Antibody replacements against a SUF system NifU family Fe-S cluster assembly protein

The surface covered by the binder was a patch of helices, loops and short stretches of strand on the SUF system NifU family Fe-S cluster assembly protein from a Chloroflexota bacterium. The binder was an antibody Fv.

Target sequence: MDNLYRDFILEHYRTPHNKGHLDPHDLEFADSNPTCGDEMSMTIQLDESREHIADVAFDGRGCAISQASASILTDDLRGKSLDAIKAMDPKELLDELGVPIGPARLKCALLSYKVLQGAVRGSEVAWPKEAEAVAGA

Starting design: VH: QVQLQESGPGLVKPSETLSLTCTVSGYSISNGFTWNWIRQPFGKGLEWMGYISYDGSTYFNPSLKNRVTISRDTSKNQFSLKLSSVTAADTAVYYCARLSDDPESHYWGQGTTVTVSS VL: DIQMTQSPSSLSASVGDRVTITCRASQDISYDLNWYQQKPGKAPKLLIYYADLLHSGVPSRFSGSGSGTDYTFTISSLQPEDIATYFCQQDWSYPLTFGGGTKLEIK

Computed backbone of the complex, before any changes:
């Protein structure tokens, strides 16, 4: 039940997939979460067409949720088109985590998404509205 | 390596403003993390008062009813607490802390006692 | 605000005993719970984060468990240096809130 999804989070936290830095790389972005101090960067290699992800790495520091989120997200990227990534719904990432994410942790969970969008779009993007905590909501 | 140290008056009169400063060494407060104030009345539990983030944004505990302001002086690597209109109920040990989702980045100051008395 | 109800408020035990402290949140906090140790005259020290992950350098006799609203902190074999007050803390939502504490003494 909750233990199965939590074990998935902890596996990705303890043994993160795709953690590192690609050199050379075609796309790169870094960003941070001001509510908790998490930091994250991504480096991306494109295929020959420059339309699809060939490889990806993330690096940084943060809580179990932010590290696991980046590991899970980056597992899903190889072969995807940049257009598909730009159209990605941040709720899909939240759903993949499989556990409820509290208002104080939403930016932890979505920092990887924000960094990915920044890398693909070539500039900083706004936090998705799913990352906005509302007291008493 | 990273160290936080509170400073300020230990005695404050009722209705006045309590003012404390946290001096940070070993890390620039503008480079990352949230920089927090937490207090503990004698023999009681801990109350989180608010933070100032590395980017200057702030969030304050609503229970303190706009009496709290947290600010920073990045040139001195300091962040400060002001608590207005104090009463005896504000007597406590005050801590500054770098609270982080990464527990190896988690640091507290030693605490400073502030007594509110006539 | 999320209320954290911690019990017992005080506890006396012998060296070598198993010690258990509980913390109940007023709503589901899905493992967003930390445990702190505070020795007299000192600031709190983080022992356990995300309900059951040990902070670096924390002895293995300390453990955490639980889910949803109910969380447990355990010392498997109490040592003399474990005299302290212990607090739980949630970071599911702001404001961050703490349990009332458990003062642990050696018999």
């Amino acid at each position: 039940m909750d233990n199965l999804y939590r074990d998935f989070i902890l596996e990705h936290y303890r043994t993160p997939h795709n953690k590192g830095h690609l050199d050379p790389h075609d796309l790169e972005f870094a960003d941070s979460n001001p509510t908790c101090g998490d930091e994250m960067s991504m480096t991306i290699q494109l295929d020959e067409s420059r339309e699809h992800i060939a490889d990806v790495a993330f690096d940084g520091r943060g809580c179990a949720i932010s590290q696991a989120s980046a590991s899970i997200l980056t597992d899903d990227l190889r072969g995807k088109s940049l257009d598909a990534i730009k159209a990605m719904d941040p709720k899909e990432l939240l759903d993949e985590l499989g556990v409820p994410i509290g208002p104080a942790r939403l930016k932890c969970a979505l920092l990887s998404y924000k960094v990915l969008q920044g890398a693909v779009r070539g500039s900083e993007v706004a936090w998705p509205k799913e990352a906005e905590a509302v007291a008493g909501a | 390596q990273v160290q936080l140290q509170e400073s300020g008056p230990g005695l404050v009169k009722p209705s006045e403003t309590l003012s404390l400063t946290c001096t940070v060494s070993g890390y620039s407060i503008s480079n990352g993390f949230t920089w927090n104030w937490i207090r503990q009345p004698f023999g009681k539990g801990l109350e989180w008062m608010g933070y100032i983030s590395y980017d200057g944004s702030t969030y304050f505990n609503p229970s303190l009813k706009n009496r709290v302001t947290i600010s920073r002086d990045t040139s001195k690597n300091q962040f400060s607490l002001k608590l207005s209109s104090v009463t005896a109920a504000d007597t406590a040990v005050y801590y500054c802390a770098r609270l982080s989702d990464d527990p190896e980045s988690h640091y507290w100051g030693q605490g400073t006692t502030v007594t509110v008395s006539s | 605000d999320i209320q954290m109800t911690q019990s017992p408020s005080s506890l006396s035990a012998s060296v070598g005993d198993r010690v258990t402290i509980t913390c109940r949140a007023s709503q589901d906090i899905s493992y967003d719970l930390n445990w702190y140790q505070q020795k007299p005259g000192k600031a709190p020290k983080l022992l356990i984060y995300y309900a059951d992950l040990l902070h670096s350098g924390v002895p293995s006799r300390f453990s955490g468990s639980g889910s949803g609203t109910d969380y447990t902190f355990t010392i498997s074999s109490l040592q003399p240096e474990d005299i302290a007050t212990y607090f739980c803390q949630q970071d599911w939502s702001y404001p961050l809130t703490f349990g009332g504490g458990t003062k642990l003494e050696i018999k």

Binder residues carry H: for the heavy chain or L: for the light chain, numbered sequentially along each, and target residues have no prefix. At the start, the heavy chain covered the P34–C36 loop and nearby R61 and C63. The light chain lay on the helix bearing R6, L10 and Y13 and on the P100–R105 loop. All structures and all effects on binding were computed rather than measured.

Mutant H:D101S/L:Y31K/L:D52R/L:D91T had a predicted affinity far below that of the starting design. H:D101 and L:D91 had formed salt bridges with R105, L:D52 had paired with R6, and L:Y31 had rested against D2 and R6. The mutant could not be placed reliably, so its contacts were unknown. Removing acids and adding bases opposite the target's arginines probably spoiled the charge match, though no single replacement could be blamed. None was kept.

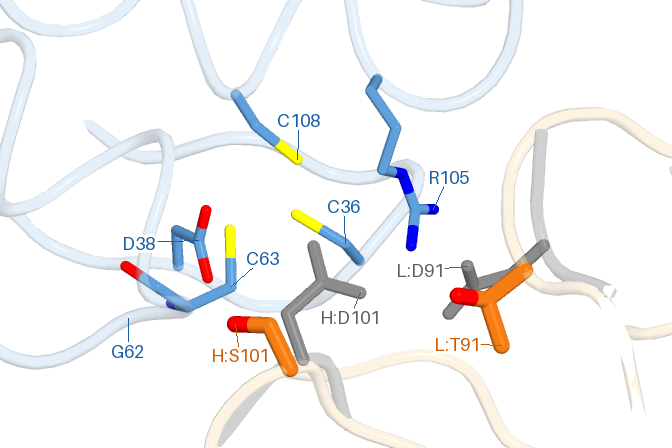
H:D101S and L:D91T laid onto the earlier pose near C36, D38, C63 and R105, with old side chains gray, new ones orange and target residues blue. Throughout, dashed lines are the polar contacts of just the one model drawn; the description keeps to bonds found in a majority of the models.

Mutant L:Y49L was predicted to bind more loosely than the best design so far, still the starting one. This framework tyrosine had hydrogen-bonded to Y13, whereas the shorter, nonpolar leucine made no lasting contact. L:S30 also lost its hydrogen bond to the P100 backbone. A new bond from H:D101 to the A64 backbone apparently did not cover these losses, and the tyrosine stayed.

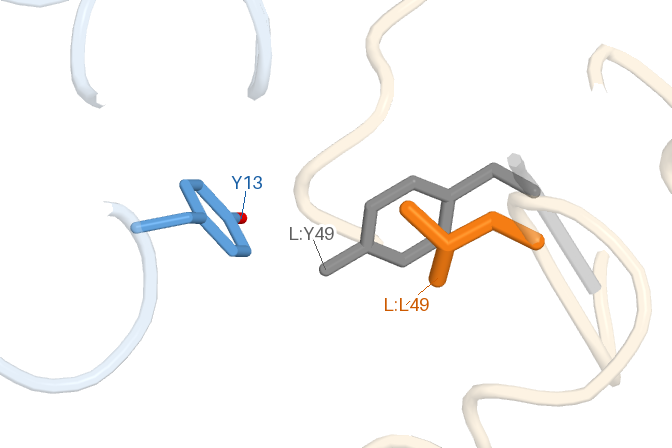
L:Y49L beside target Y13.

The outcome of L:D91Y was a complex of about the same computed stability. In CDR-L3, the aspartate had both touched R105 and formed a salt bridge with it, and tyrosine kept only the packing. An aromatic ring against the arginine may have made up for the missing charge pair. The replacement was not carried forward.

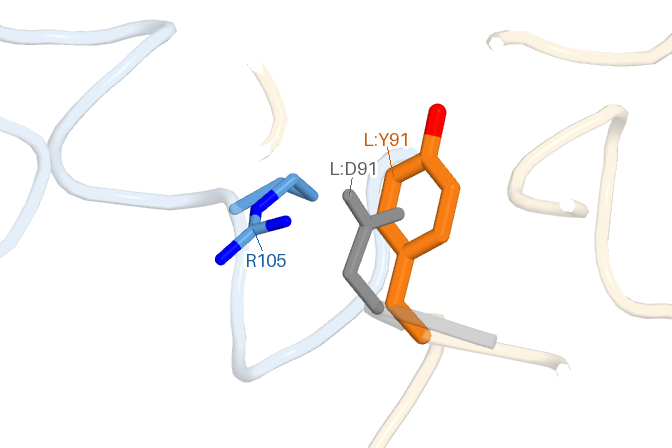
L:D91Y beside target R105.

As for H:G32M, the mutant was expected to bind much like the best design so far. The CDR-H1 glycine had only grazed R61. Methionine reached P34, G37 and E39, and a backbone hydrogen bond appeared between H:T34 and T35. The added contacts did not explain the lack of gain, although ordering a flexible side chain may have offset them. Methionine was not adopted.

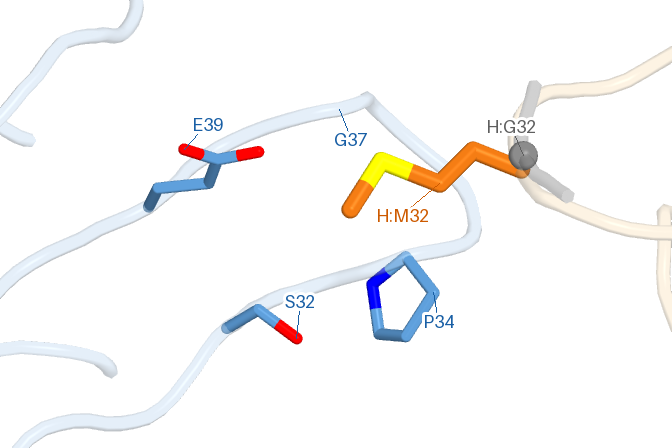
H:G32M near target S32, P34, G37 and E39, with the old binder laid onto the new pose.

Against this target, L:S30N was modelled as unfavorable. The CDR-L1 serine had sat against P100 and hydrogen-bonded to its backbone. Asparagine stayed in contact but lost the bond, suggesting that the short hydroxyl fitted a spacing the longer amide could not. Serine was retained.

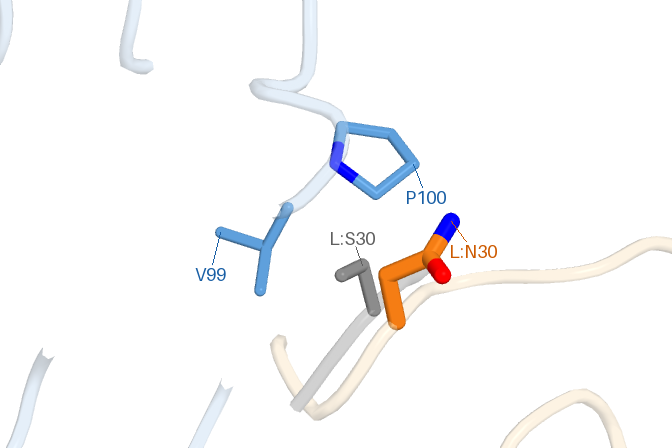
L:S30N beside target V99 and P100.

For H:G32Y/H:T34N/H:S53F/L:W92Y, predicted affinity fell relative to the best design so far. H:Y32 reached S32, G37 and E39, while H:N34 exchanged contact with C36 for a backbone hydrogen bond to T35. In CDR-H2, H:F53 leaned on T35, giving up the serine's packing and hydrogen bond at P34. In CDR-L3, L:Y92 held on to G102, P103 and the A104 backbone but no longer covered P100 and I101 as the larger tryptophan had. L:D91 also lost its packing against R105. The losses plausibly outweighed the gains, but the effects could not be separated, and the set was dropped.

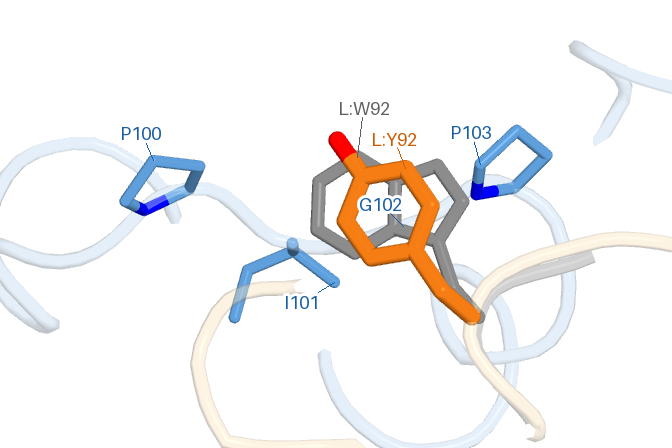
L:W92Y along target P100, I101, G102 and P103.

Mutant L:D52Y was predicted to be on par with the best design so far. The CDR-L2 aspartate's salt bridge to R6 gave way to a hydrogen bond and packing against R6 and L10. Nearby, L:Y50 let go of R6 and picked up I9, while H:D101 gained packing against R105. This looked like an even exchange, in which R6 accepted a neutral polar partner. The design was left as it was.

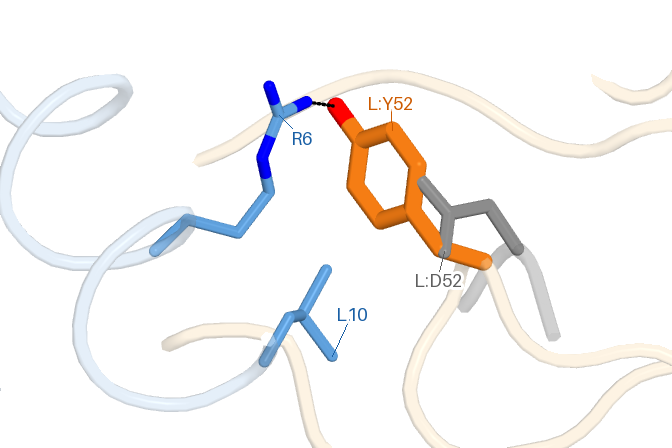
L:D52Y beside target R6 and L10.

The computed outcome of H:T34K was a less stable complex. The CDR-H1 threonine had rested on C36, and lysine lay against T35 instead. A long, charged side chain seemed a poor substitute for a compact one beside this loop, and it was not kept.

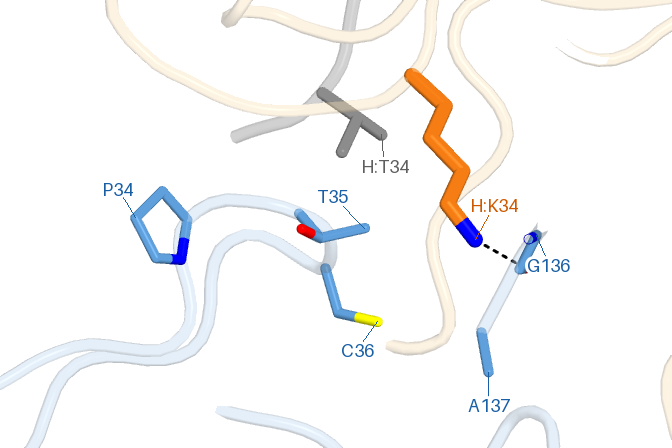
H:T34K with target P34, T35, C36, G136 and A137.

With L:L53S, the binder was expected to hold the target about as tightly as before. The CDR-L2 leucine had made nonpolar contact with L10 and Y13, whereas serine hydrogen-bonded to Y13 and the pose shifted. L:Y31 moved from R6 to D7 and L10, hydrogen-bonding to D7, and L:Y50 lost its hold on R6. The rearrangement apparently returned about as much as it cost. Leucine stayed.

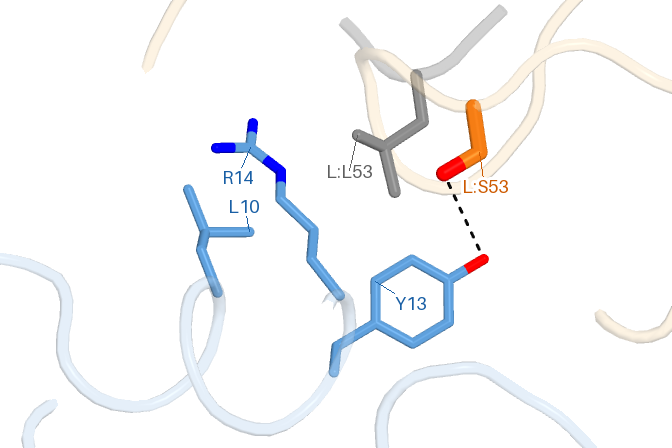
L:L53S near target L10, Y13 and R14.

Against the target, H:D101F was predicted to be favorable. This CDR-H3 aspartate had touched C36 and C63 and paired with R105, but it also sat close to the like charge of D38. Phenylalanine kept the cysteine contacts and extended its packing to A104, R105 and C108. Filling this largely nonpolar site and relieving the repulsion probably outweighed the loss of the salt bridge, even though L:D91 also lost its packing and salt bridge with R105. The mutant became the best design so far.

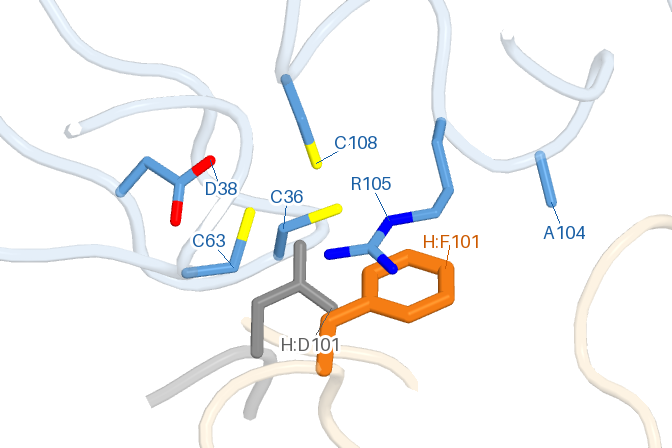
H:D101F among target C36, D38, C63, A104, R105 and C108.

With H:G32Y added to that design, predicted affinity improved. Glycine had scarcely reached P34, while tyrosine lay across S32, P34, G37 and E39 and hydrogen-bonded to E39. Methionine had covered similar ground without benefit, so the rigid ring and its hydroxyl may have made the difference, although methionine was tried before H:D101F. The same tyrosine had appeared in an unfavorable combination, where its companions or the older background may have masked its value. This time it was carried forward.

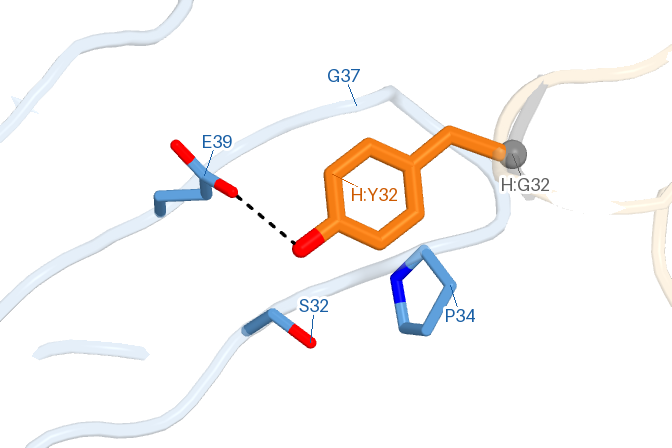
H:G32Y with target S32, P34, G37 and E39.

Mutant H:Y51F/H:D102R/L:A51N/L:D52S was modelled as tighter than the best design so far. In CDR-H3, H:D102 had touched only G62. Arginine formed a salt bridge with D38, hydrogen-bonded to the G37 backbone and lay along R61, G62 and C63, despite the like charge of R61. L:S52 replaced the salt bridge to R6 with a hydrogen bond. Both before and after, H:51 had no consistent target contact and L:51 merely brushed R6. The arginine offered the likeliest explanation, but no mutant isolated it. All four replacements were kept.

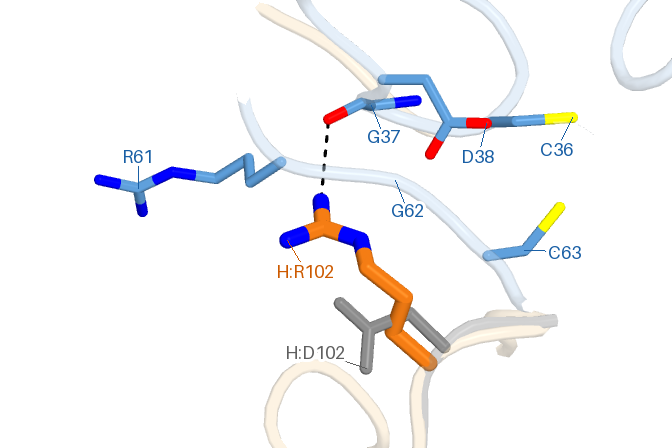
H:D102R among target C36, G37, D38, R61, G62 and C63.

The outcome of L:S30T/L:Y50L/L:L53F/L:S93R was a large predicted destabilization of the complex. L:T30 touched V99 and lost the serine's packing and hydrogen bond at P100. In CDR-L2, L:Y50 had nestled against I9, L10 and I65, whereas leucine only skimmed A64 and R105. L:F53 still met L10 and Y13, and L:R93 still met P103. The lost contacts pointed to L:30 and L:50, though an arginine added near the R105 loop might also have contributed. The set was discarded.

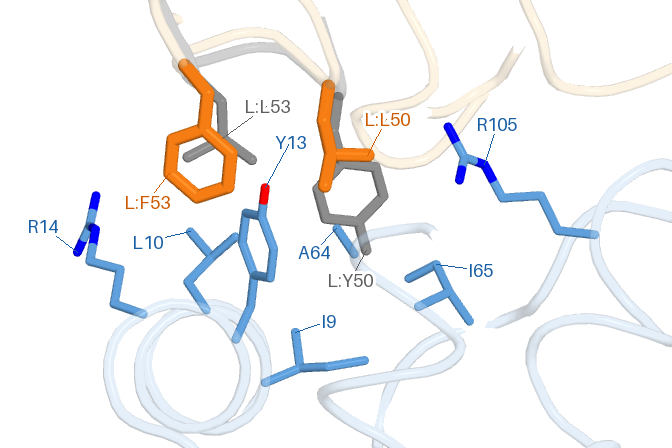
L:Y50L and L:L53F with target I9, L10, Y13, A64, I65 and R105.

As for L:S93D, expected binding was about the same as that of the best design so far. Serine and aspartate both rested against P103, which suggested that this CDR-L3 position tolerated a negative charge without profiting from it. Serine was retained.

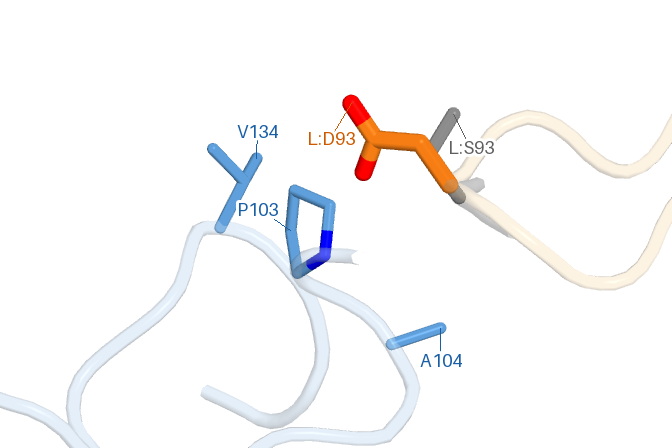
L:S93D near target P103, A104 and V134.

The best design overall carried H:G32Y/H:Y51F/H:D101F/H:D102R/L:A51N/L:D52S. Its predicted binding was far better than that of the start, and its interface was modelled with confidence.

Final design: VH: QVQLQESGPGLVKPSETLSLTCTVSGYSISNYFTWNWIRQPFGKGLEWMGFISYDGSTYFNPSLKNRVTISRDTSKNQFSLKLSSVTAADTAVYYCARLSFRPESHYWGQGTTVTVSS VL: DIQMTQSPSSLSASVGDRVTITCRASQDISYDLNWYQQKPGKAPKLLIYYNSLLHSGVPSRFSGSGSGTDYTFTISSLQPEDIATYFCQQDWSYPLTFGGGTKLEIK

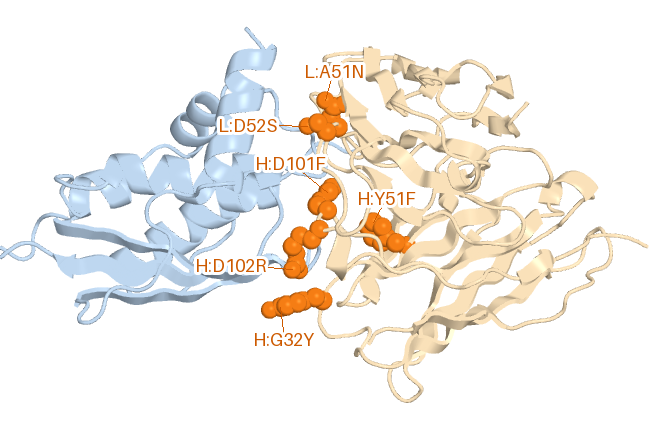
The whole final complex, with the target pale blue, the binder pale orange and side chains that differ from the start as orange spheres.

On the heavy chain, the predictions favored a nonpolar aromatic at H:101, among C36, C63, A104, R105 and C108, and a tyrosine at H:32 to cover the surface around P34 and bond to E39. Each was supported by a single replacement. They also favored a design with arginine at H:102 facing D38, although that evidence came from a combination.

On the light chain, the favored design kept serine at L:30 for the P100 backbone, tyrosine at L:49, tyrosine at L:50 against I9, L10 and I65, and tryptophan at L:92 along P100–A104. The last two were changed only in combinations. R6 accepted acidic or neutral hydrogen-bonding partners at L:52, and R105 ended up paired with L:D32. Positions L:53, L:91 and L:93 tolerated the single replacements tried. The predictions argued against lysine at H:34, asparagine at L:30 and leucine at L:49. Less specifically, they disfavored sets that shrank the light chain's contacting aromatics, or that stripped several acids while adding positive charge opposite this arginine-bearing surface.